# Shaping a minibinder against a bacterial kinase

Our target is a non-specific serine/threonine protein kinase from Propionibacteriales, possibly just one domain of it: MWARAEWGALVQLQPSPVRVPFPVSFDSNELLMEFIDDGEGNAAPRLAQVRPDPEALDTLWRQFREIVLALAATGHTHGDLSPYNLLVAPGVDGSPHGQLVVIDLPQLVDVVVNPDGFDYLRRDIVNVATWFAARRAQADAESLFAEAVAVLY

Our starting design is a 71-residue minibinder: MKRKFWLSIPVSAKDAKEIEENFDEVVEEILEILKRKKIKGFTKEKIEKAVEEDIKENPKLPYIKLLLEID

Predicted structure:
């Protein structure tokens, strides 16, 4: 069941530095989890929906890189990552550029065990890096993929 | 102020296309789940809007995400 898989992924990622919605409860096939707000009670926007300036793009790219590497450190990749599955929420410590939050995790992939795991890892990176590159950020997908592979070993 | 949560409800449909083809049935399925769970605060119109938005945002996932507000 997708809700059970997402609950498992959210719980598994709690020790990691990757920000995900807090998993509040799981009952039957219904999942209750943290609402990620914009600081004013509305849903935080998806990365696909924001128009960051160059300084913000640079900061968000570094956060995305750190997310990829932190997931890889646990042996995982999202499995269907895109600018629609990253929220931009108010950051801790008052960062003016926001903080990426990873959502929609029922397809979390074990990169080593899954025979297509490295393909999923590359695809996750490329899908998001393409969004940044289209906005003229310095988004080197190949370098990030190599870094993530190095973390797995 | 109300506390807000995401409530993910799995539906019988397999993807966004099947949800669209069976829209009224999916909405009724969600209404019955909320009734069984004794979750209040959802009109049929709110559920319809949530399903329409989820089809656009998450075409591959067979679950509907509702905004739950608790006092």

The site we'll consider takes in the target's N-terminal Met1, the helical Trp2 and Ala3, and the strand residues Val24, Asp27 and Glu30 through Glu34. Loops add Asn29, Phe35, Gly41 and Arg46.

Every structure and every change in binding here is predicted by computer, and none is measured. Each mutant is built on the best design so far, the current lead, and compared with it. We begin with a binder that the calculation cannot place reliably on the target.

## The binder's strands and the connecting loop

The first mutant carries Tyr63→Arg and Leu67→Phe in the binder's second strand, where neither original residue has a known partner. It ranks lower. The placement is still uncertain, so contacts offer no explanation.

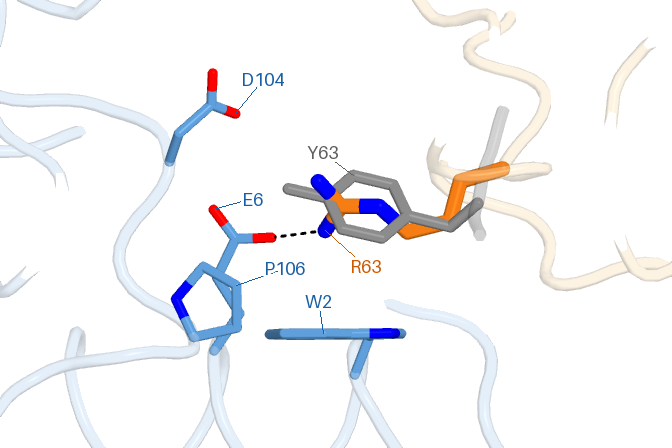
Tyr63→Arg is shown with target Trp2, Glu6, Asp104 and Pro106, with the old side chain gray, the new one orange and the target's residues blue, as in all the close-ups. Throughout, dashed lines are the polar contacts of just the one model drawn; the text goes by what most predictions agree on, which may be fewer bonds.

Next come Ser8→Ala in the first strand, Leu61→Tyr in a loop and Leu67→Gly in the second strand, all without established contacts. The calculation disfavors this mutant, which also fails to settle on the target. Glycine tends to weaken strands, but we can't single it out.

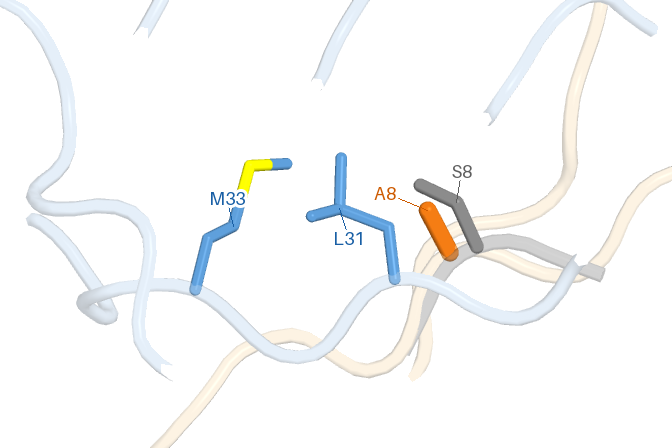
Ser8→Ala is shown with target Leu31 and Met33.

Now take Trp6→Phe alone, shrinking a first-strand aromatic whose partners are unknown. The mutant ranks worse. Its docking remains unreliable, so we can only suspect that the larger ring is useful.

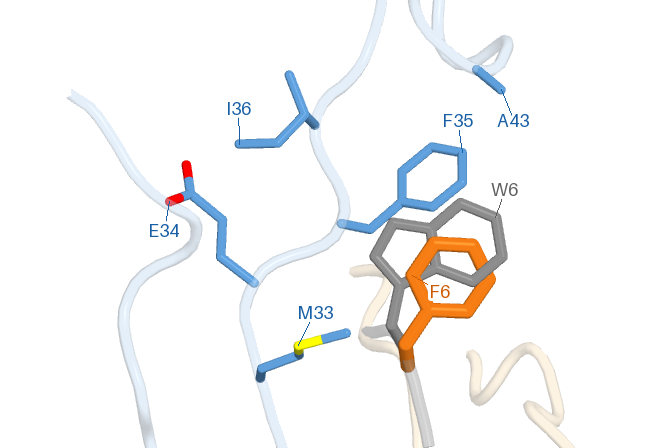
Trp6→Phe appears beside target Met33, Glu34, Phe35, Ile36 and Ala43.

Glu57→Leu removes a charge from the second helix, while Leu61→Asn makes the following loop more polar. Neither starts with a defined contact. The ranking is essentially unchanged, no clear binding mode emerges, and we keep the starting design.

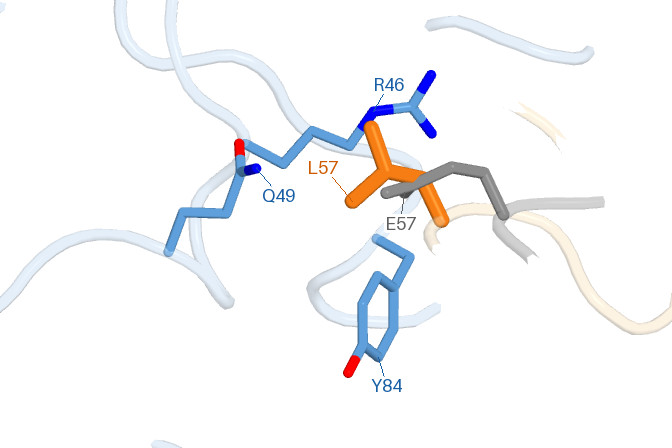
Glu57→Leu is drawn with target Arg46, Gln49 and Tyr84.

Here we have Leu7→Ile and Lys65→Ala, one in each strand, with Leu61→Arg in the loop. Again the old residues have no assignable partners. This combination ranks lower, and its uncertain placement doesn't tell us why.

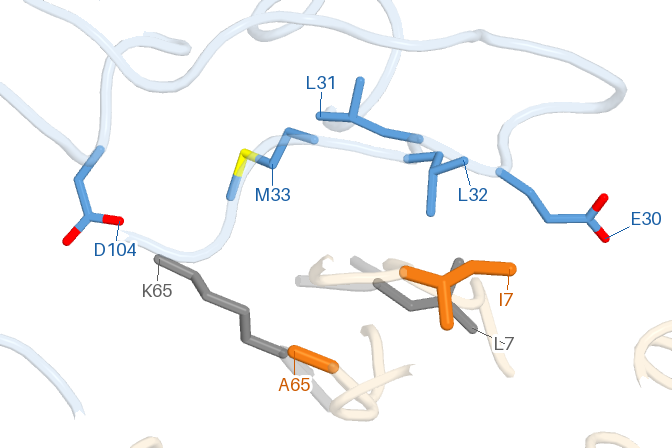
Leu7→Ile and Lys65→Ala are shown with target Glu30, Leu31, Leu32, Met33 and Asp104.

## The first helix and first strand

Phe5→Ile in the first strand comes with Lys37→Tyr in the first helix, both at positions with unresolved contacts. The pair is disfavored by the calculation. An aromatic ring is lost in one place and a charge in another, but there is no dependable interface in which to judge either.

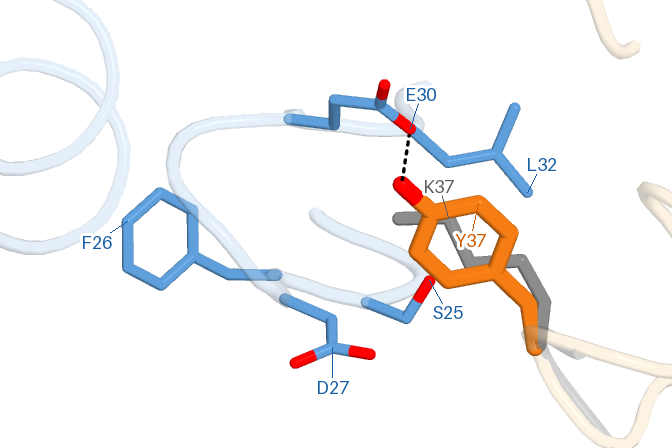
Lys37→Tyr is shown with target Ser25, Phe26, Asp27, Glu30 and Leu32, with the old binder superimposed on the new pose.

The next mutant combines Phe5→Leu, Ile33→Leu in the first helix and Asn58→Ala in the loop, none with a known partner. It ranks worse and remains poorly placed. Both mutants lacking a ring at position 5 have slipped, though each carries other substitutions.

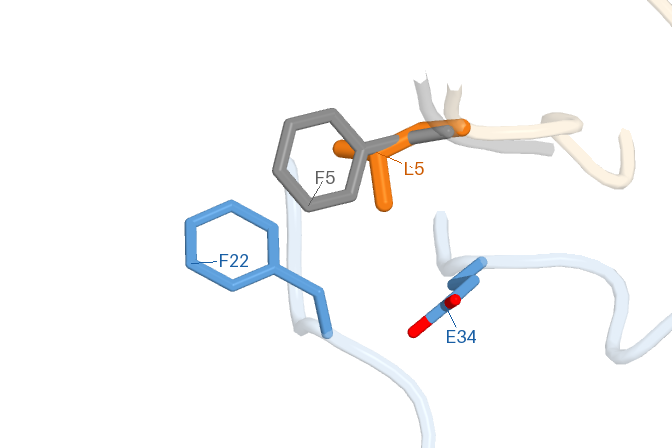
Phe5→Leu is shown with target Phe22 and Glu34, with the old binder overlaid on the new pose.

Lys37→Arg keeps the positive charge at a helix position whose contacts we can't yet assign. It ranks about level with the current lead. The binder's position stays undefined, and we leave this substitution behind.

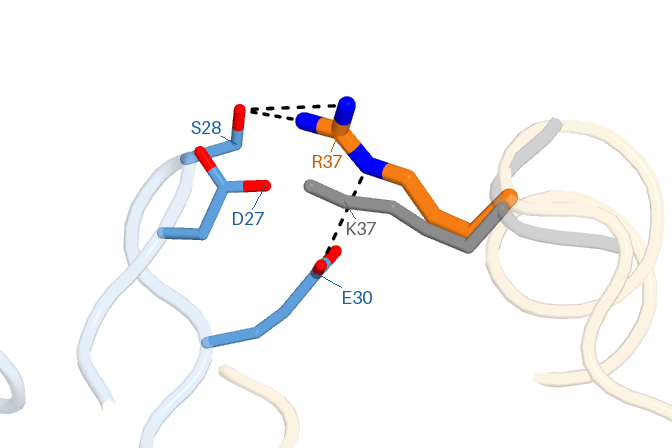
Lys37→Arg appears with target Asp27, Ser28 and Glu30.

Now consider Pro10→Glu in the first strand, where the proline has no established contact. This substitution is predicted to stabilize the complex greatly, and the mutant becomes the current lead.

We now have an interface to read. Binder Glu10 rests against target Met1, Trp2 and Asn29, hydrogen-bonds to the backbone of Trp2 and Ala3, and makes a backbone-to-backbone bond with Asn29. Two effects probably combine. A carboxylate suits the exposed amide groups at the start of a helix, and replacing proline restores the backbone NH that a strand uses for pairing.

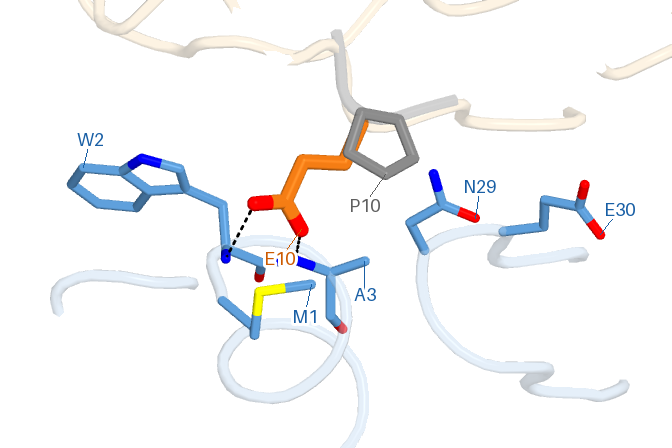
Pro10→Glu is shown with target Met1, Trp2, Ala3, Asn29 and Glu30.

Staying in this strand, we try Phe5→Ile, Ile9→Leu and Glu10→Met. Phe5 lies against target Val24 and Leu32, Ile9 grazes Asn29, and Glu10 holds the start of the target's helix. The mutant ranks far lower, and the binder loses its defined placement. Methionine cannot reproduce the carboxylate's hydrogen bonds, which is a plausible cause, although the other substitutions may contribute.

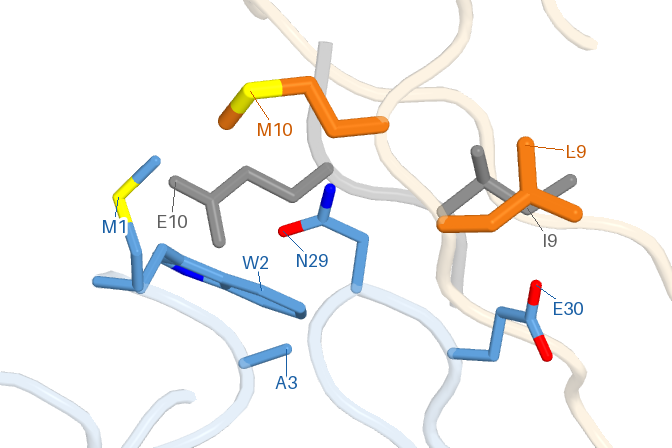
Glu10→Met and Ile9→Leu are drawn with target Met1, Trp2, Ala3, Asn29 and Glu30.

## The two strands and the target's N-terminal helix

Our next pair is Phe5→Tyr and Tyr63→Leu. Binder Phe5 contacts target Val24 and Leu32, while Tyr63 hydrogen-bonds to target Glu6. The calculation strongly favors this mutant, and we carry both substitutions forward.

Tyr5 keeps the same hydrophobic partners. Leu63 gives up the hydrogen bond and nestles against target Trp2 and Ala3, while binder Leu61 loses touch with target Asp104. A better nonpolar fit at Trp2 is an attractive explanation, but we can't divide the credit between the substitutions.

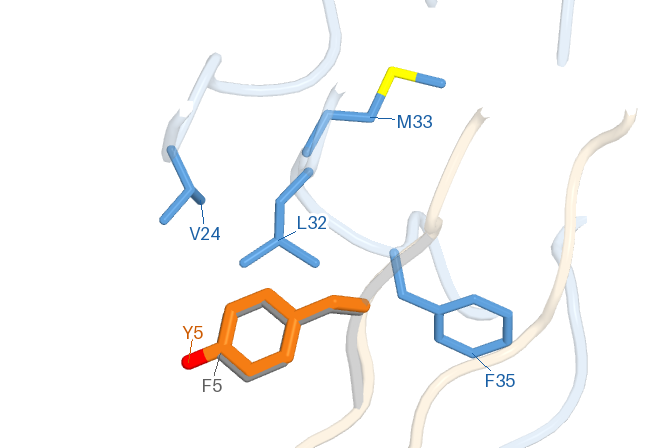
Phe5→Tyr is shown with target Val24, Leu32, Met33 and Phe35.

Glu10→Asp shortens the side chain that meets target Met1, Trp2 and Asn29. Alongside it, Lys65→Leu replaces a residue that forms a salt bridge with target Asp104 but also sits near the like-charged Arg46. Together they are predicted to destabilize the complex, so the current lead stands.

Asp10 still hydrogen-bonds to the target's N-terminal backbone, though its close packing shifts from Met1 to Ala3. Leu65 only brushes Met33, and binder Leu7 loses target Leu32. The cost could lie in the shorter acid, the missing salt bridge, or both.

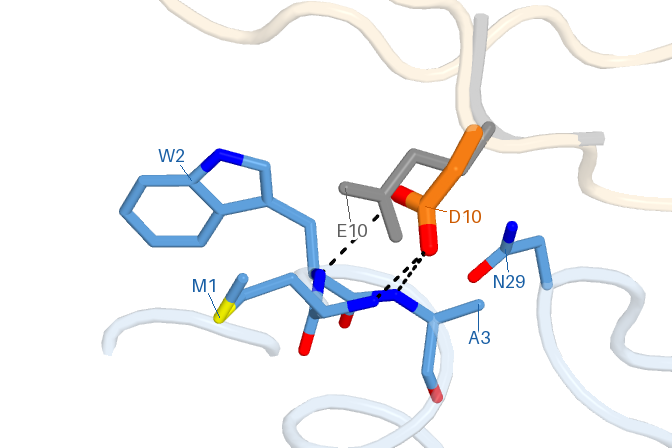
Glu10→Asp appears with target Met1, Trp2, Ala3 and Asn29.

Now we try Ser8→Ile alone, where the serine pairs with target Leu31 through its backbone. The ranking hardly moves, and the substitution isn't retained.

Ile8 preserves that pairing and adds side-chain contact with target Trp2, Leu31 and Met33. Binder Lys4 gains a backbone bond to target Phe35, Tyr5 reaches Met33, and Arg36 forms a salt bridge with Asp27. But binder Trp6 loses target Ile36 and Leu87, and Leu7 loses Leu32. The gains and losses may simply cancel.

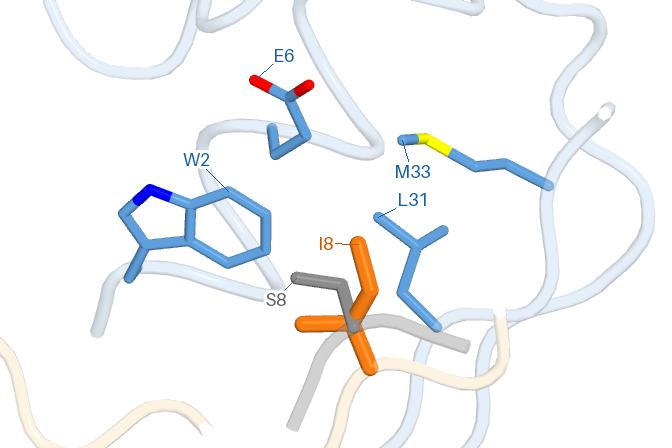
Ser8→Ile is shown with target Trp2, Glu6, Leu31 and Met33.

## The second helix and the neighboring strands

This mutant combines Glu57→Gly, Leu63→Glu and Leu67→Phe. Binder Glu57 lies against target Arg46 in a salt bridge, Leu63 covers Trp2 and Ala3, and Leu67 meets Phe35. The mutant ranks far worse.

Gly57 only skims Arg46, Tyr84 and Asn85, although binder Asp54 picks up a salt bridge to Arg46. Glu63 still touches Trp2 and hydrogen-bonds to the Ala3 backbone, but it brings a negative charge close to target Glu6. Phe67 keeps Phe35. Repulsion at position 63 and a helix-weakening glycine are both reasonable suspects.

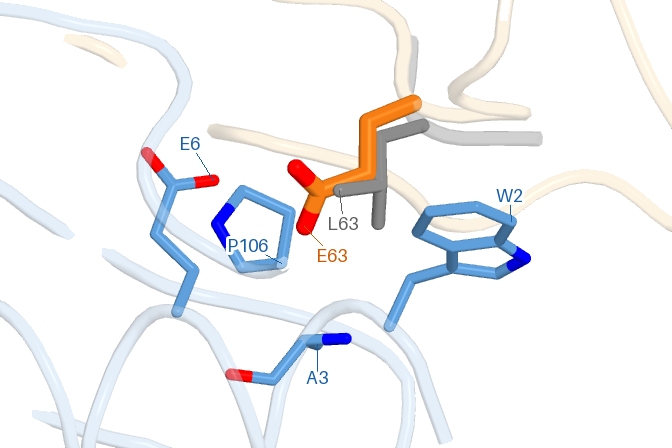
Leu63→Glu is drawn with target Trp2, Ala3, Glu6 and Pro106.

Next are Ile47→Val in the second helix, Leu68→Ile in the second strand and Asp71→Asn at the C-terminus. Leu68 makes glancing contact with target Leu32, and the other two have no consistent partner. This mutant ranks higher and, with all three substitutions, becomes the current lead.

Ile68 now sits firmly against Leu32, as does binder Ile70, and Arg36 gains a salt bridge with target Glu30. Val47 and Asn71 still make no lasting contact. Binder Lys37 loses its bridge to target Asp27, while Glu57 and Lys60 loosen from Arg46 and Asp80. Isoleucine suits a strand and may improve the fit at Leu32, but its contribution isn't isolated.

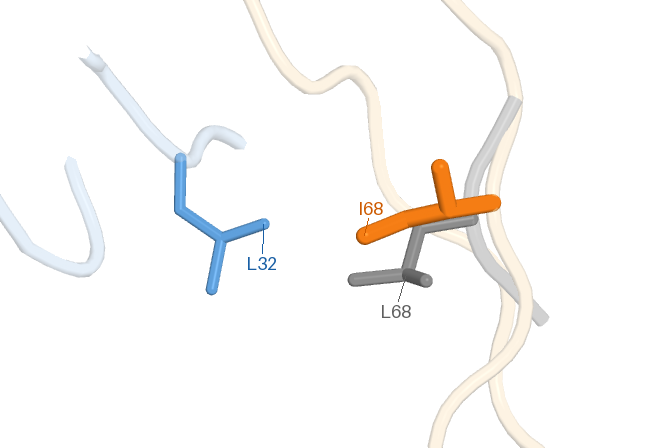
Leu68→Ile is shown with target Leu32.

We turn to Glu10→Val, Lys60→Tyr and Leu67→Met. Glu10 hydrogen-bonds to the backbone of target Met1, Trp2 and Ala3, the loop residue Lys60 just reaches Asp80, and Leu67 contacts Phe35. The calculation strongly disfavors the combination.

Tyr60 and Met67 keep much the same contacts as their predecessors. Val10 touches Trp2, Ala3 and Asn29 and retains the backbone pairing with Asn29, but the hydrogen bonds to the N-terminus disappear. Binder Leu63 also loses Ala3, while Glu57 regains Arg46. As with methionine, the missing carboxylate is the likeliest explanation, which suggests that removing proline is only part of what Glu10 offers.

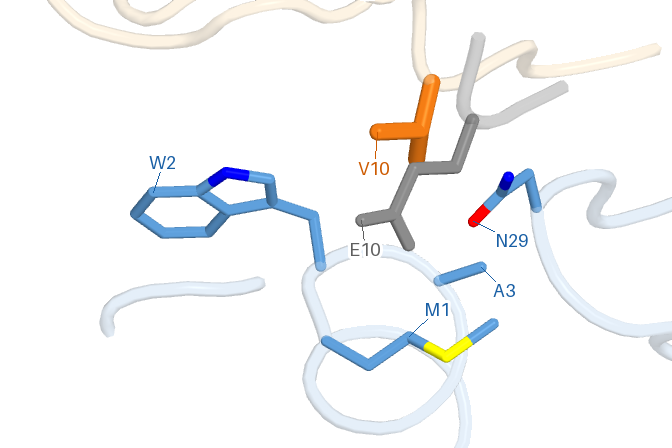
Glu10→Val appears with target Met1, Trp2, Ala3 and Asn29.

Here Ser8→Ile returns, accompanied by Asp54→Ser in the second helix. Ser8 has its backbone bond to target Leu31, and Asp54 has no persistent partner. The mutant ranks better, and we keep both substitutions.

Ile8 again fits against target Trp2, Leu31 and Met33, while Ser54 makes no regular contact. Binder Lys4 pairs with target Phe35, Tyr5 gains Met33 and Ile9 gains Glu30, as Trp6 lets go of Pro21, Ile36 and Leu87. Since Ser8→Ile was neutral before, the gain may depend on Ser54 or on the substitutions adopted in between. The contacts don't decide the matter.

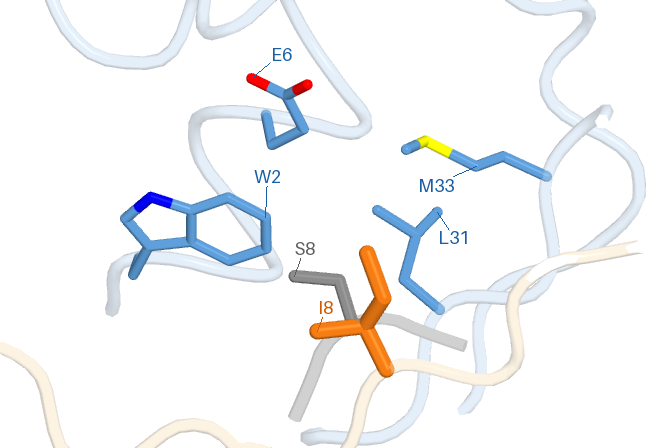
Ser8→Ile is drawn with target Trp2, Glu6, Leu31 and Met33.

## The interface as a whole

That mutant is our best design overall, ranking far above the start, with a confidently predicted interface: MKRKYWLIIEVSAKDAKEIEENFDEVVEEILEILKRKKIKGFTKEKVEKAVEESIKENPKLPLIKLLIEIN

It carries Phe5→Tyr, Ser8→Ile, Pro10→Glu, Ile47→Val, Asp54→Ser, Tyr63→Leu, Leu68→Ile and Asp71→Asn.

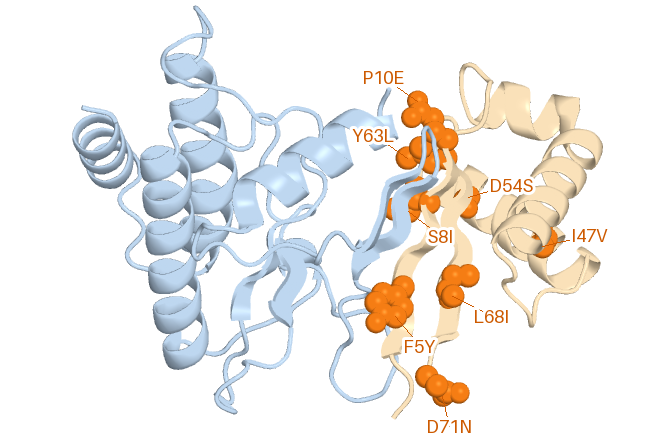
The final complex shows the target in pale blue and the binder in pale orange, with side chains that differ from the start as orange spheres.

So what does this target want? The predictions favor a binder strand laid along its own, with the backbones of binder positions 4, 6, 8 and 10 pairing with target Phe35, Met33, Leu31 and Asn29. At position 10 they favor glutamate, hydrogen-bonded to the backbone of Met1 through Ala3. That is the best-supported choice, because it transforms the ranking on its own.

Around this strand, the favored design is largely hydrophobic. Binder Tyr5 supplies an aromatic ring against target Val24, Leu32 and Met33, Trp6 covers Met33 and Phe35, and Leu67 also meets Phe35. Ile8, Leu61 and Leu63 gather around target Trp2. On the first helix, the positive Arg36 pairs with target Asp27 and Glu30, and Lys37 with Glu30.

The predictions argue against proline or a nonpolar side chain at position 10 and against a smaller ring at position 6. They also discourage losing the ring at 5, putting a charge at 63, especially an acid near target Glu6, and placing glycine in a helix or strand. Apart from proline at 10 and phenylalanine at 6, these warnings come from combined substitutions, so treat them as tentative.